Biochemist: Which surface does the binder cover? The target is a cathepsin propeptide inhibitor domain-containing protein from Dryophthorinae: MSNLLSVDEEWANFKTKFNKSYESEEESQKRYEIFKENYHKVLEHNKKYEAGEVTSSLAINQFSDQSSDEFSSQACGLKCGLKATGLKSTAPQ

The starting design is an 84-residue minibinder: QSSSPRAQMIINIIQTITQVYYGDEGWKQMLKKQSGDKLIDMFSPLILLADDELKKDPNPKELRKASKDLSKVLDDLKKKVASQ

A model of the two together, with the target as the first chain:
């Protein structure tokens, strides 16, 4: 039988797996639309993985309901924290 | 020629991650701050961001290299997490 889930089934699984709870129906609808975009990007990337064009596959994760702009802000914070840690961790022996 | 500001931001983030990861004790320090699963989850959407920017300019050498480097980090991190 086909194992490919509909985007709605993937959305339900995502919310359960990552304990997502949204404050309003409006926010829930916004997050659903973002999730659908990210899900399709993951599928597209994984086609490249299967073709040997990239070295790792991707999966839906806790950030899959975030827009590119929202995630970029978090990634900038991650970069800054890692950069500071790297400077200290390369300190003298 | 030069990458867009958004592409350069993505390159800078990825290069910082790969430099720290392969630096002295780097991946061990990353795992002290965050679980391996959480790091895998954070690195995956960075690859998606790079994919989006590559659609706009399919031949920026720096972005393509950065994306490939992060994919290698992601694969190595998955192996380290699975071995523990």
């Amino acid at each position: 039988m086909s194992n490919l889930l509909s985007v709605d089934e993937e959305w339900a699984n995502f919310k359960t797996k990552f304990n997502k709870s949204y404050e309003s129906e409006e926010e829930s609808q916004k997050r659903y639309e973002i999730f659908k975009e990210n899900y399709h990007k993951v599928l597209e990337h994984n086609k490249k993985y299967e073709a040997g064009e990239v070295t790792s596959s991707l999966a839906i994760n806790q950030f899959s309901d975030q827009s590119s702009d929202e995630f970029s802000s978090q990634a900038c914070g991650l970069k800054c924290g890692l950069k500071a840690t790297g400077l200290k961790s390369t300190a003298p022996q | 020629q030069s990458s867009s500001p958004r592409a350069q931001m993505i390159i800078n983030i990825i290069q910082t991650i790969t430099q720290v990861y392969y630096g002295d004790e780097g991946w061990k320090q990353m795992l002290k701050k965050q679980s391996g699963d959480k790091l895998i989850d954070m690195f995956s959407p960075l690859i998606l961001l790079a994919d989006d920017e590559l659609k706009k300019d399919p031949n920026p050498k720096e972005l393509r290299k950065a994306s490939k480097d992060l994919s290698k980090v992601l694969d190595d991190l998955k192996k380290k997490v699975a071995s523990q």

Structural biologist: The site spans several target helices and the loops beside them, mixing aromatic, aliphatic and polar side chains. All the structures and binding outcomes here come from computation, not measurement.

Biochemist: What does the swap I17F do in the binder's first helix?

Structural biologist: The starting design has no reliable placement on the target, so Ile17's contacts are unknown. The swap is predicted to weaken binding. The variant's placement is also uncertain, leaving no structural explanation.

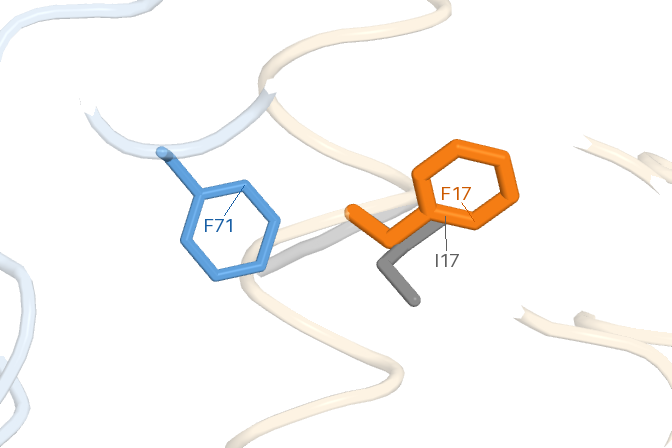
I17F near target Phe71, with the old binder overlaid on the new pose, the old side chain gray, the new one orange and target residues blue. Only one of the repeated predictions is pictured each time, with dashes for its possible hydrogen bonds; the text counts only contacts that most of the models share.

Biochemist: And D41E, in the third helix?

Structural biologist: Binder Asp41 likewise has no partners I can assign. Predicted binding weakens, though neither design docks convincingly enough to say why. The starting sequence remains the parent, meaning the best design so far.

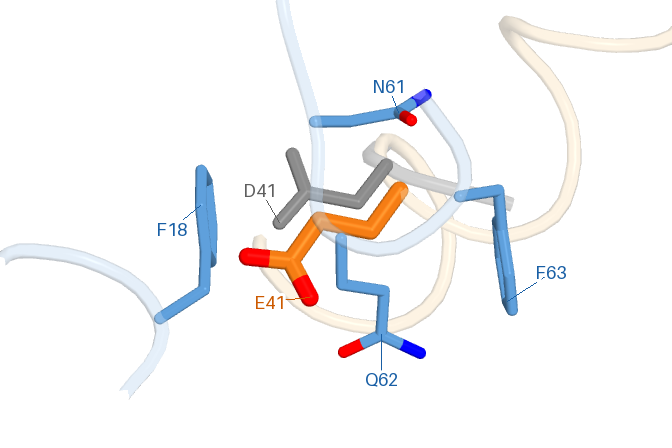
D41E beside target Phe18, Asn61, Gln62 and Phe63.

Biochemist: What about reversing a charge in the fourth helix with E62K?

Structural biologist: Binder Glu62's contacts are unknown too. This swap is predicted to strengthen binding and is carried forward. The binder now has a credible placement, but its Lys62 makes no consistent target contact, so contacts don't explain the gain.

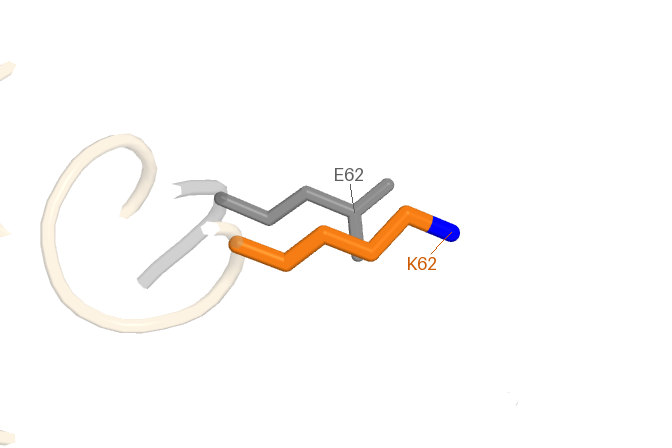
E62K, with no target residue near enough to draw.

Biochemist: How does K38Y fare in the third helix?

Structural biologist: Binder Lys38 only grazes target Gln62. Tyrosine is expected to strengthen binding, and this design becomes the parent. Tyr38 rests against target Phe63, probably giving that ring a better nonpolar partner than a flexible, charged lysine.

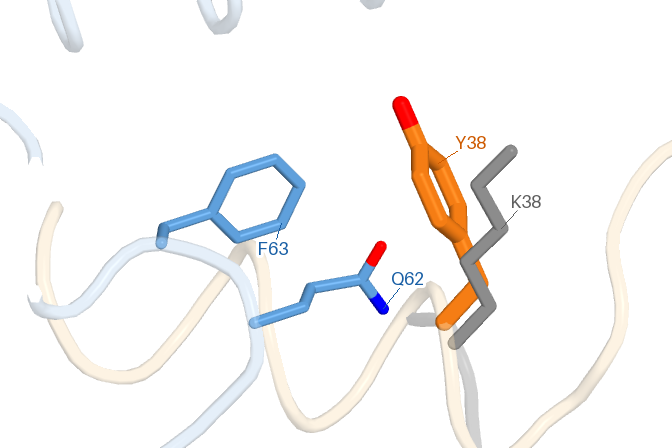
K38Y with target Gln62 and Phe63.

Biochemist: Suppose D41N removes the charge a turn along?

Structural biologist: Binder Asp41 lies against target Asn61, Gln62 and Phe63, hydrogen-bonding to Gln62 and, through its backbone, to Asn61. Predicted binding is essentially unchanged, so the parent stays. Asparagine retains the packing and the Gln62 bond, although the Asn61 bond goes, as does binder Asp51's bond to target His45. The charge itself seems dispensable.

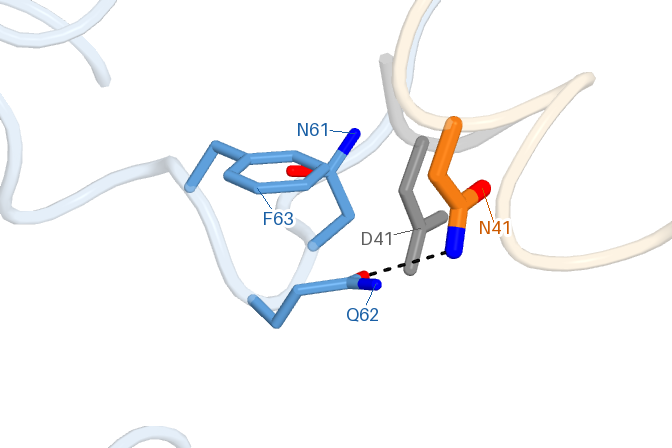
D41N against target Asn61, Gln62 and Phe63.

Biochemist: What happens with K72P in the fourth helix?

Structural biologist: Binder Lys72 just brushes target Thr55. Proline is predicted to weaken binding severely, and the binder loses its defined placement. Lacking a backbone amide hydrogen, proline probably disrupts the helix.

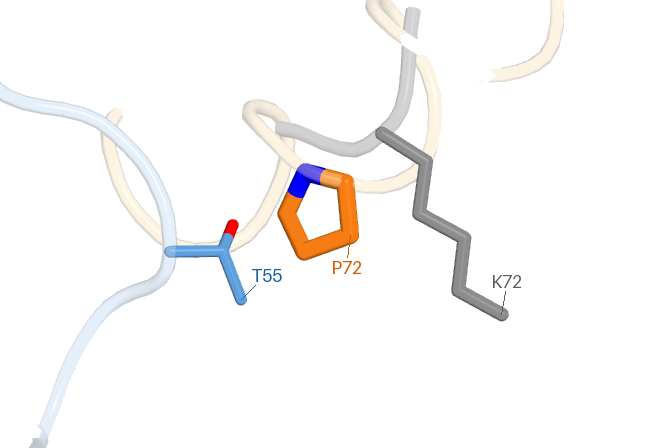
K72P overlaid on the parent's pose, near target Thr55.

Biochemist: And D52E, lengthening an acid in the third helix?

Structural biologist: Binder Asp52 forms a salt bridge with target Lys41. Modelled binding stays about level, and the swap isn't kept. Glutamate hardly contacts that lysine, suggesting the bridge contributes little in this parent.

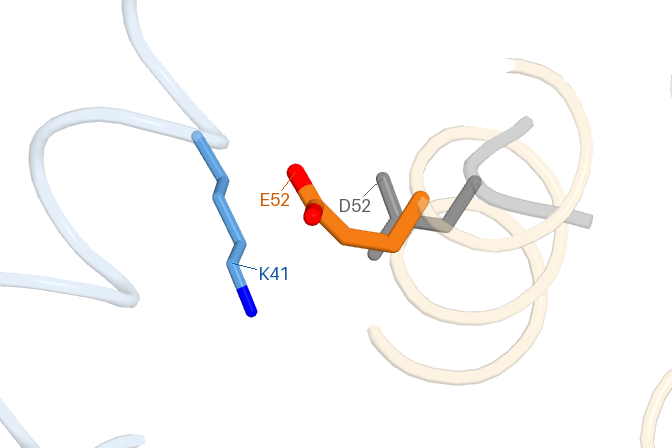
D52E beside target Lys41.

Biochemist: What does L74G do?

Structural biologist: Leu74, in the binder's fourth helix, sits against target Ser56. Computed binding weakens sharply, with no dependable docking. Glycine removes the side chain and loosens the backbone, so both packing and helix stability may suffer.

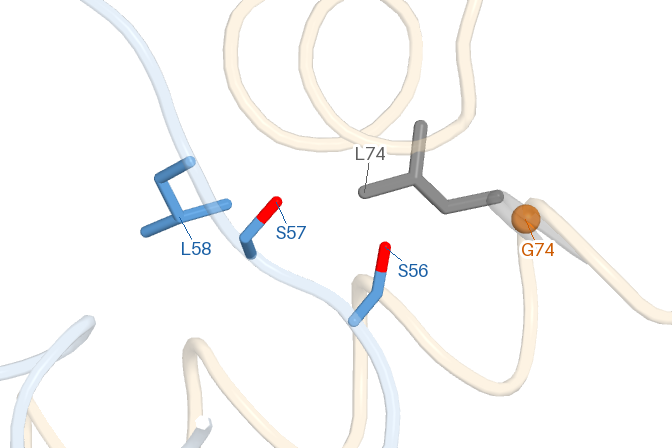
L74G overlaid on the parent's pose, with target Ser56, Ser57 and Leu58.

Biochemist: How about L49R, back in the third helix?

Structural biologist: Binder Leu49 leans on target Ser68. Arginine is predicted to weaken binding greatly, and its contacts can't be assigned reliably. A long, charged side chain may not fit where leucine meets the target helix.

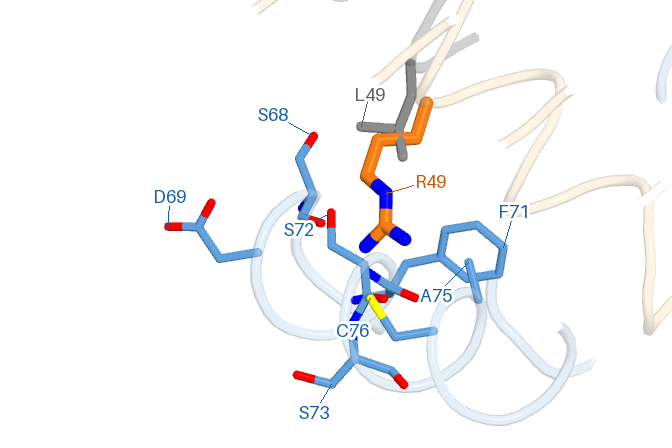
L49R overlaid on the parent's pose, near target Ser68, Asp69, Phe71 and Ser72.

Biochemist: What comes of T16V in the first helix?

Structural biologist: Binder Thr16 touches target Lys79. The swap strengthens predicted binding and joins the parent. Valine contacts both target Lys79 and Lys83, while binder Asp52 gains packing against target Lys41. Replacing a hydroxyl with a methyl plausibly suits the lysines' hydrocarbon stems.

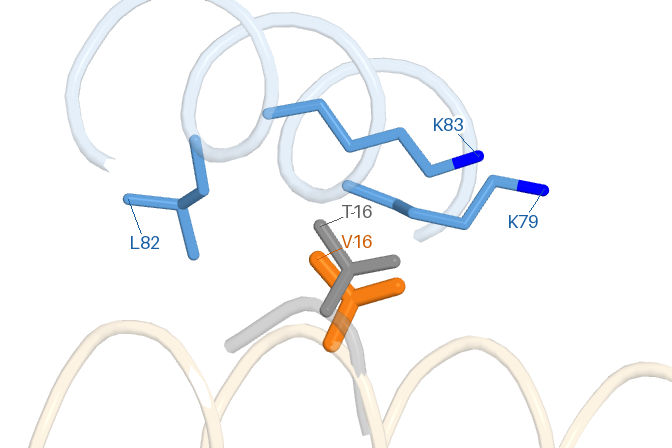
T16V among target Lys79, Leu82 and Lys83.

Biochemist: And an acid there, V16D?

Structural biologist: Binder Val16 lies along those two target lysines. Aspartate is predicted to weaken binding. It keeps touching both and forms salt bridges with them, but binder Met9, Ser44 and Asp52 lose packing against target Cys76, Leu58 and Lys41, respectively. The bridges may not repay the cost of stripping water from a charge.

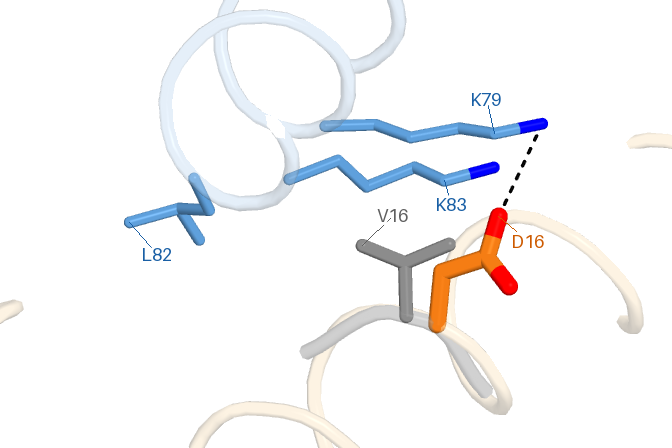
V16D among target Lys79, Leu82 and Lys83.

Biochemist: Does adding a methyl with S44T matter?

Structural biologist: Ser44, in the binder's third helix, meets target Leu58. Modelled binding weakens. Threonine still reaches Leu58, but binder Ser71 and Lys72 lose hydrogen bonds to target Thr55. Perhaps the branched side chain shifts the binder against this loop.

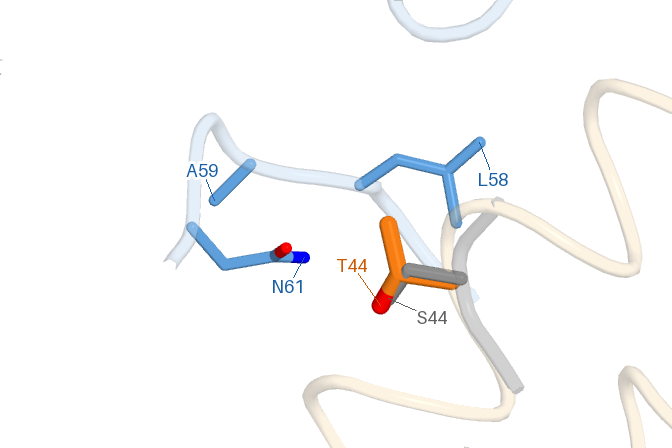
S44T beside target Leu58, Ala59 and Asn61.

Biochemist: What about I13Y in the first helix?

Structural biologist: Binder Ile13 nestles against target Ala75, Cys76 and Lys79. This swap is expected to weaken binding. Tyrosine keeps those partners, yet binder Met9 leaves target Cys76 and binder Ser44 leaves target Leu58. The larger ring may prop the surfaces apart.

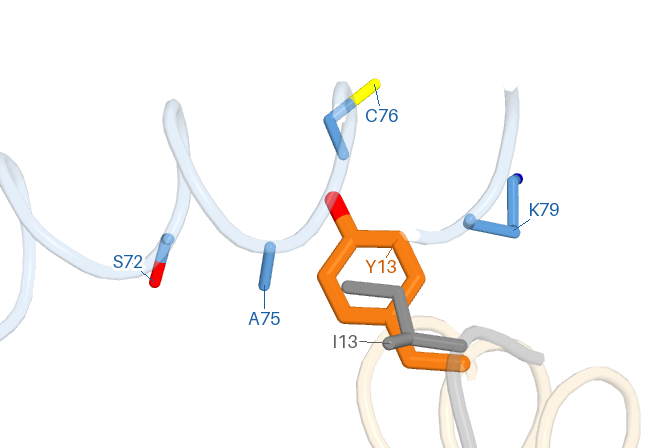
I13Y with target Ser72, Ala75, Cys76 and Lys79.

Biochemist: And M42V in the third?

Structural biologist: Binder Met42 reaches across target Phe63, Phe71, Gln74, Ala75 and Leu78. Valine weakens predicted binding. It misses Gln74 and Ala75, while binder Ser44 and Pro45 lose touch with target Leu58 and Phe63, respectively. This largely hydrophobic patch seems to need methionine's reach.

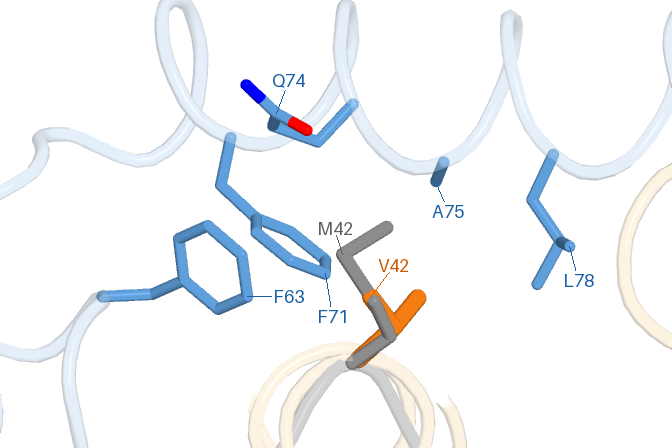
M42V facing target Phe63, Phe71, Gln74, Ala75 and Leu78.

Biochemist: How does a neutral amide behave in V16N?

Structural biologist: The parent's Val16 still rests on target Lys79 and Lys83. Asparagine is predicted to weaken binding markedly. It merely skims target Lys79 and Leu82; binder Met9 and Ile13 lose target Cys76, and Ile13 also loses Lys79. Valine outperforms threonine, aspartate and asparagine, suggesting a nonpolar preference, with aspartate's salt bridges perhaps offering partial compensation.

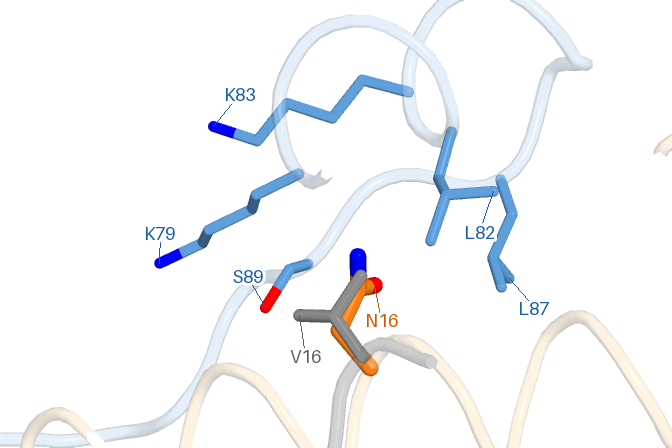
V16N near target Lys79, Leu82, Lys83 and Leu87.

Biochemist: What follows from D51M in the third helix?

Structural biologist: Binder Asp51 hydrogen-bonds to target His45. Computed binding becomes far weaker, and no trustworthy placement remains. Methionine may be a poor match for this polar spot. The missing bond alone is an incomplete explanation, since the D41N design loses it with little effect.

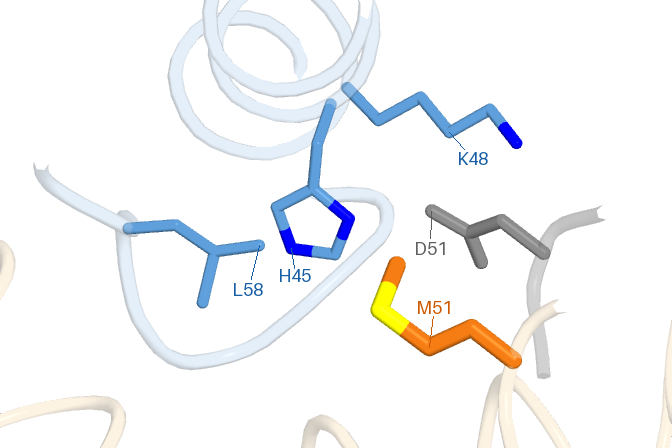
D51M overlaid on the parent's pose, with target His45, Lys48 and Leu58.

Biochemist: And I47E, a turn earlier?

Structural biologist: Binder Ile47 covers target Leu58. The swap is predicted to weaken binding substantially. Glutamate lies against target His45 instead, and binder Ser44, Pro45 and Asp52 lose packing with target Leu58, Phe63 and Lys41, respectively. A carboxylate probably cannot replace the hydrophobic contact with leucine.

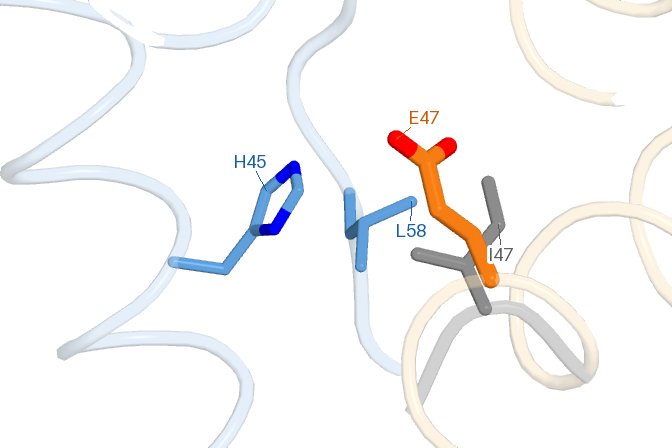
I47E beside target His45 and Leu58.

Biochemist: What does P45S do within that helix?

Structural biologist: Binder Pro45 contacts target Phe63 and Phe71. Serine is predicted to strengthen binding, giving a new parent. It keeps both contacts and adds a hydrogen bond to target Asn61. Elsewhere, binder Gln29 gains target Leu87, while binder Ser44 loses target Leu58. The new bond, a more regular helix, or both could account for the gain.

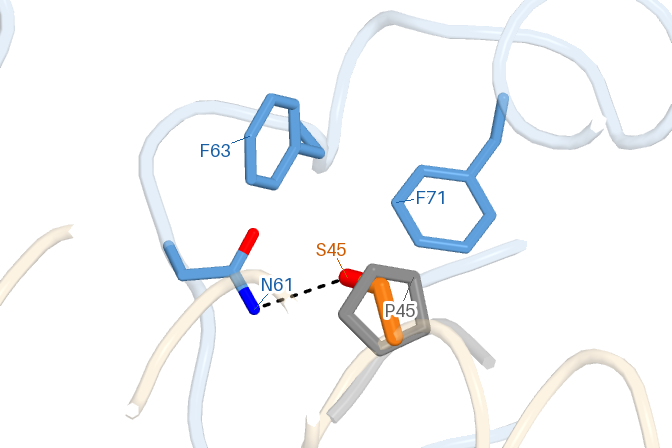
P45S with target Asn61, Phe63 and Phe71.

Biochemist: How about N12S in the first helix?

Structural biologist: Binder Asn12 hydrogen-bonds to target Lys79. Predicted binding hardly moves, so the parent is retained. Serine bonds to the same lysine, although binder Gln29 loses target Leu87. Either small polar residue apparently serves.

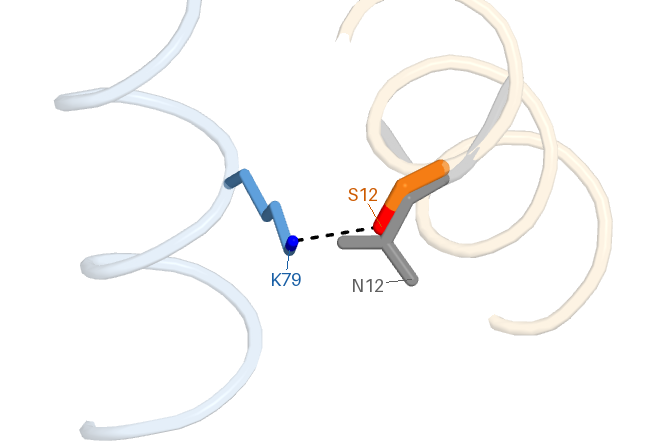
N12S beside target Lys79.

Biochemist: Which design is best overall?

Structural biologist: The one carrying E62K, K38Y, T16V and P45S. It is predicted to bind far more strongly than the start, with a confidently modelled interface: QSSSPRAQMIINIIQVITQVYYGDEGWKQMLKKQSGDYLIDMFSSLILLADDELKKDPNPKKLRKASKDLSKVLDDLKKKVASQ

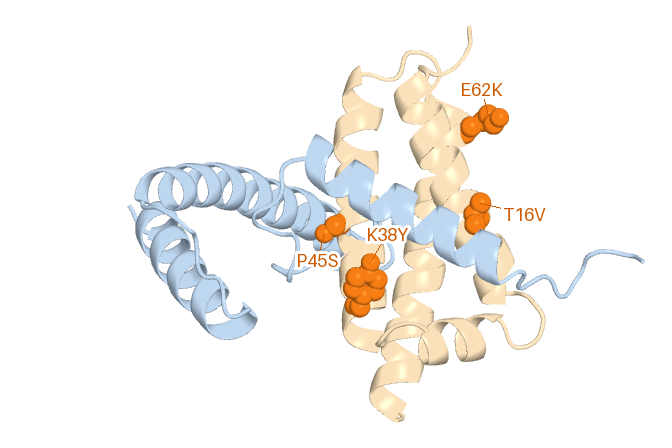
The final complex, with the target pale blue, the binder pale orange and side chains that differ from the start as orange spheres.

Biochemist: So what does this target want from a binder?

Structural biologist: The predictions favor a third helix that covers target Phe63 and Phe71, using aromatic Tyr38, long, nonpolar Met42 and small Ser45, which also bonds to target Asn61. Further along that binder helix, they favor hydrophobic Ile47 against target Leu58, Leu49 against target Ser68, and polar Asp51 facing target His45.

On the flanks, they favor compact aliphatic side chains at binder positions 13 and 16, along the target helix bearing Lys79, and binder Leu74 against target Ser56. Binder Lys62 is preferred for reasons that remain unclear, while positions 12, 41 and 52 can tolerate a conservative polar swap.

They disfavor charges at binder positions 47 and 49, polarity at 16, extra bulk at 13 or 44, a shorter side chain at 42, methionine at 51, and helix breakers at 72 and 74. Even beside the target's lysines, a snug nonpolar contact can be predicted to serve better than a salt bridge.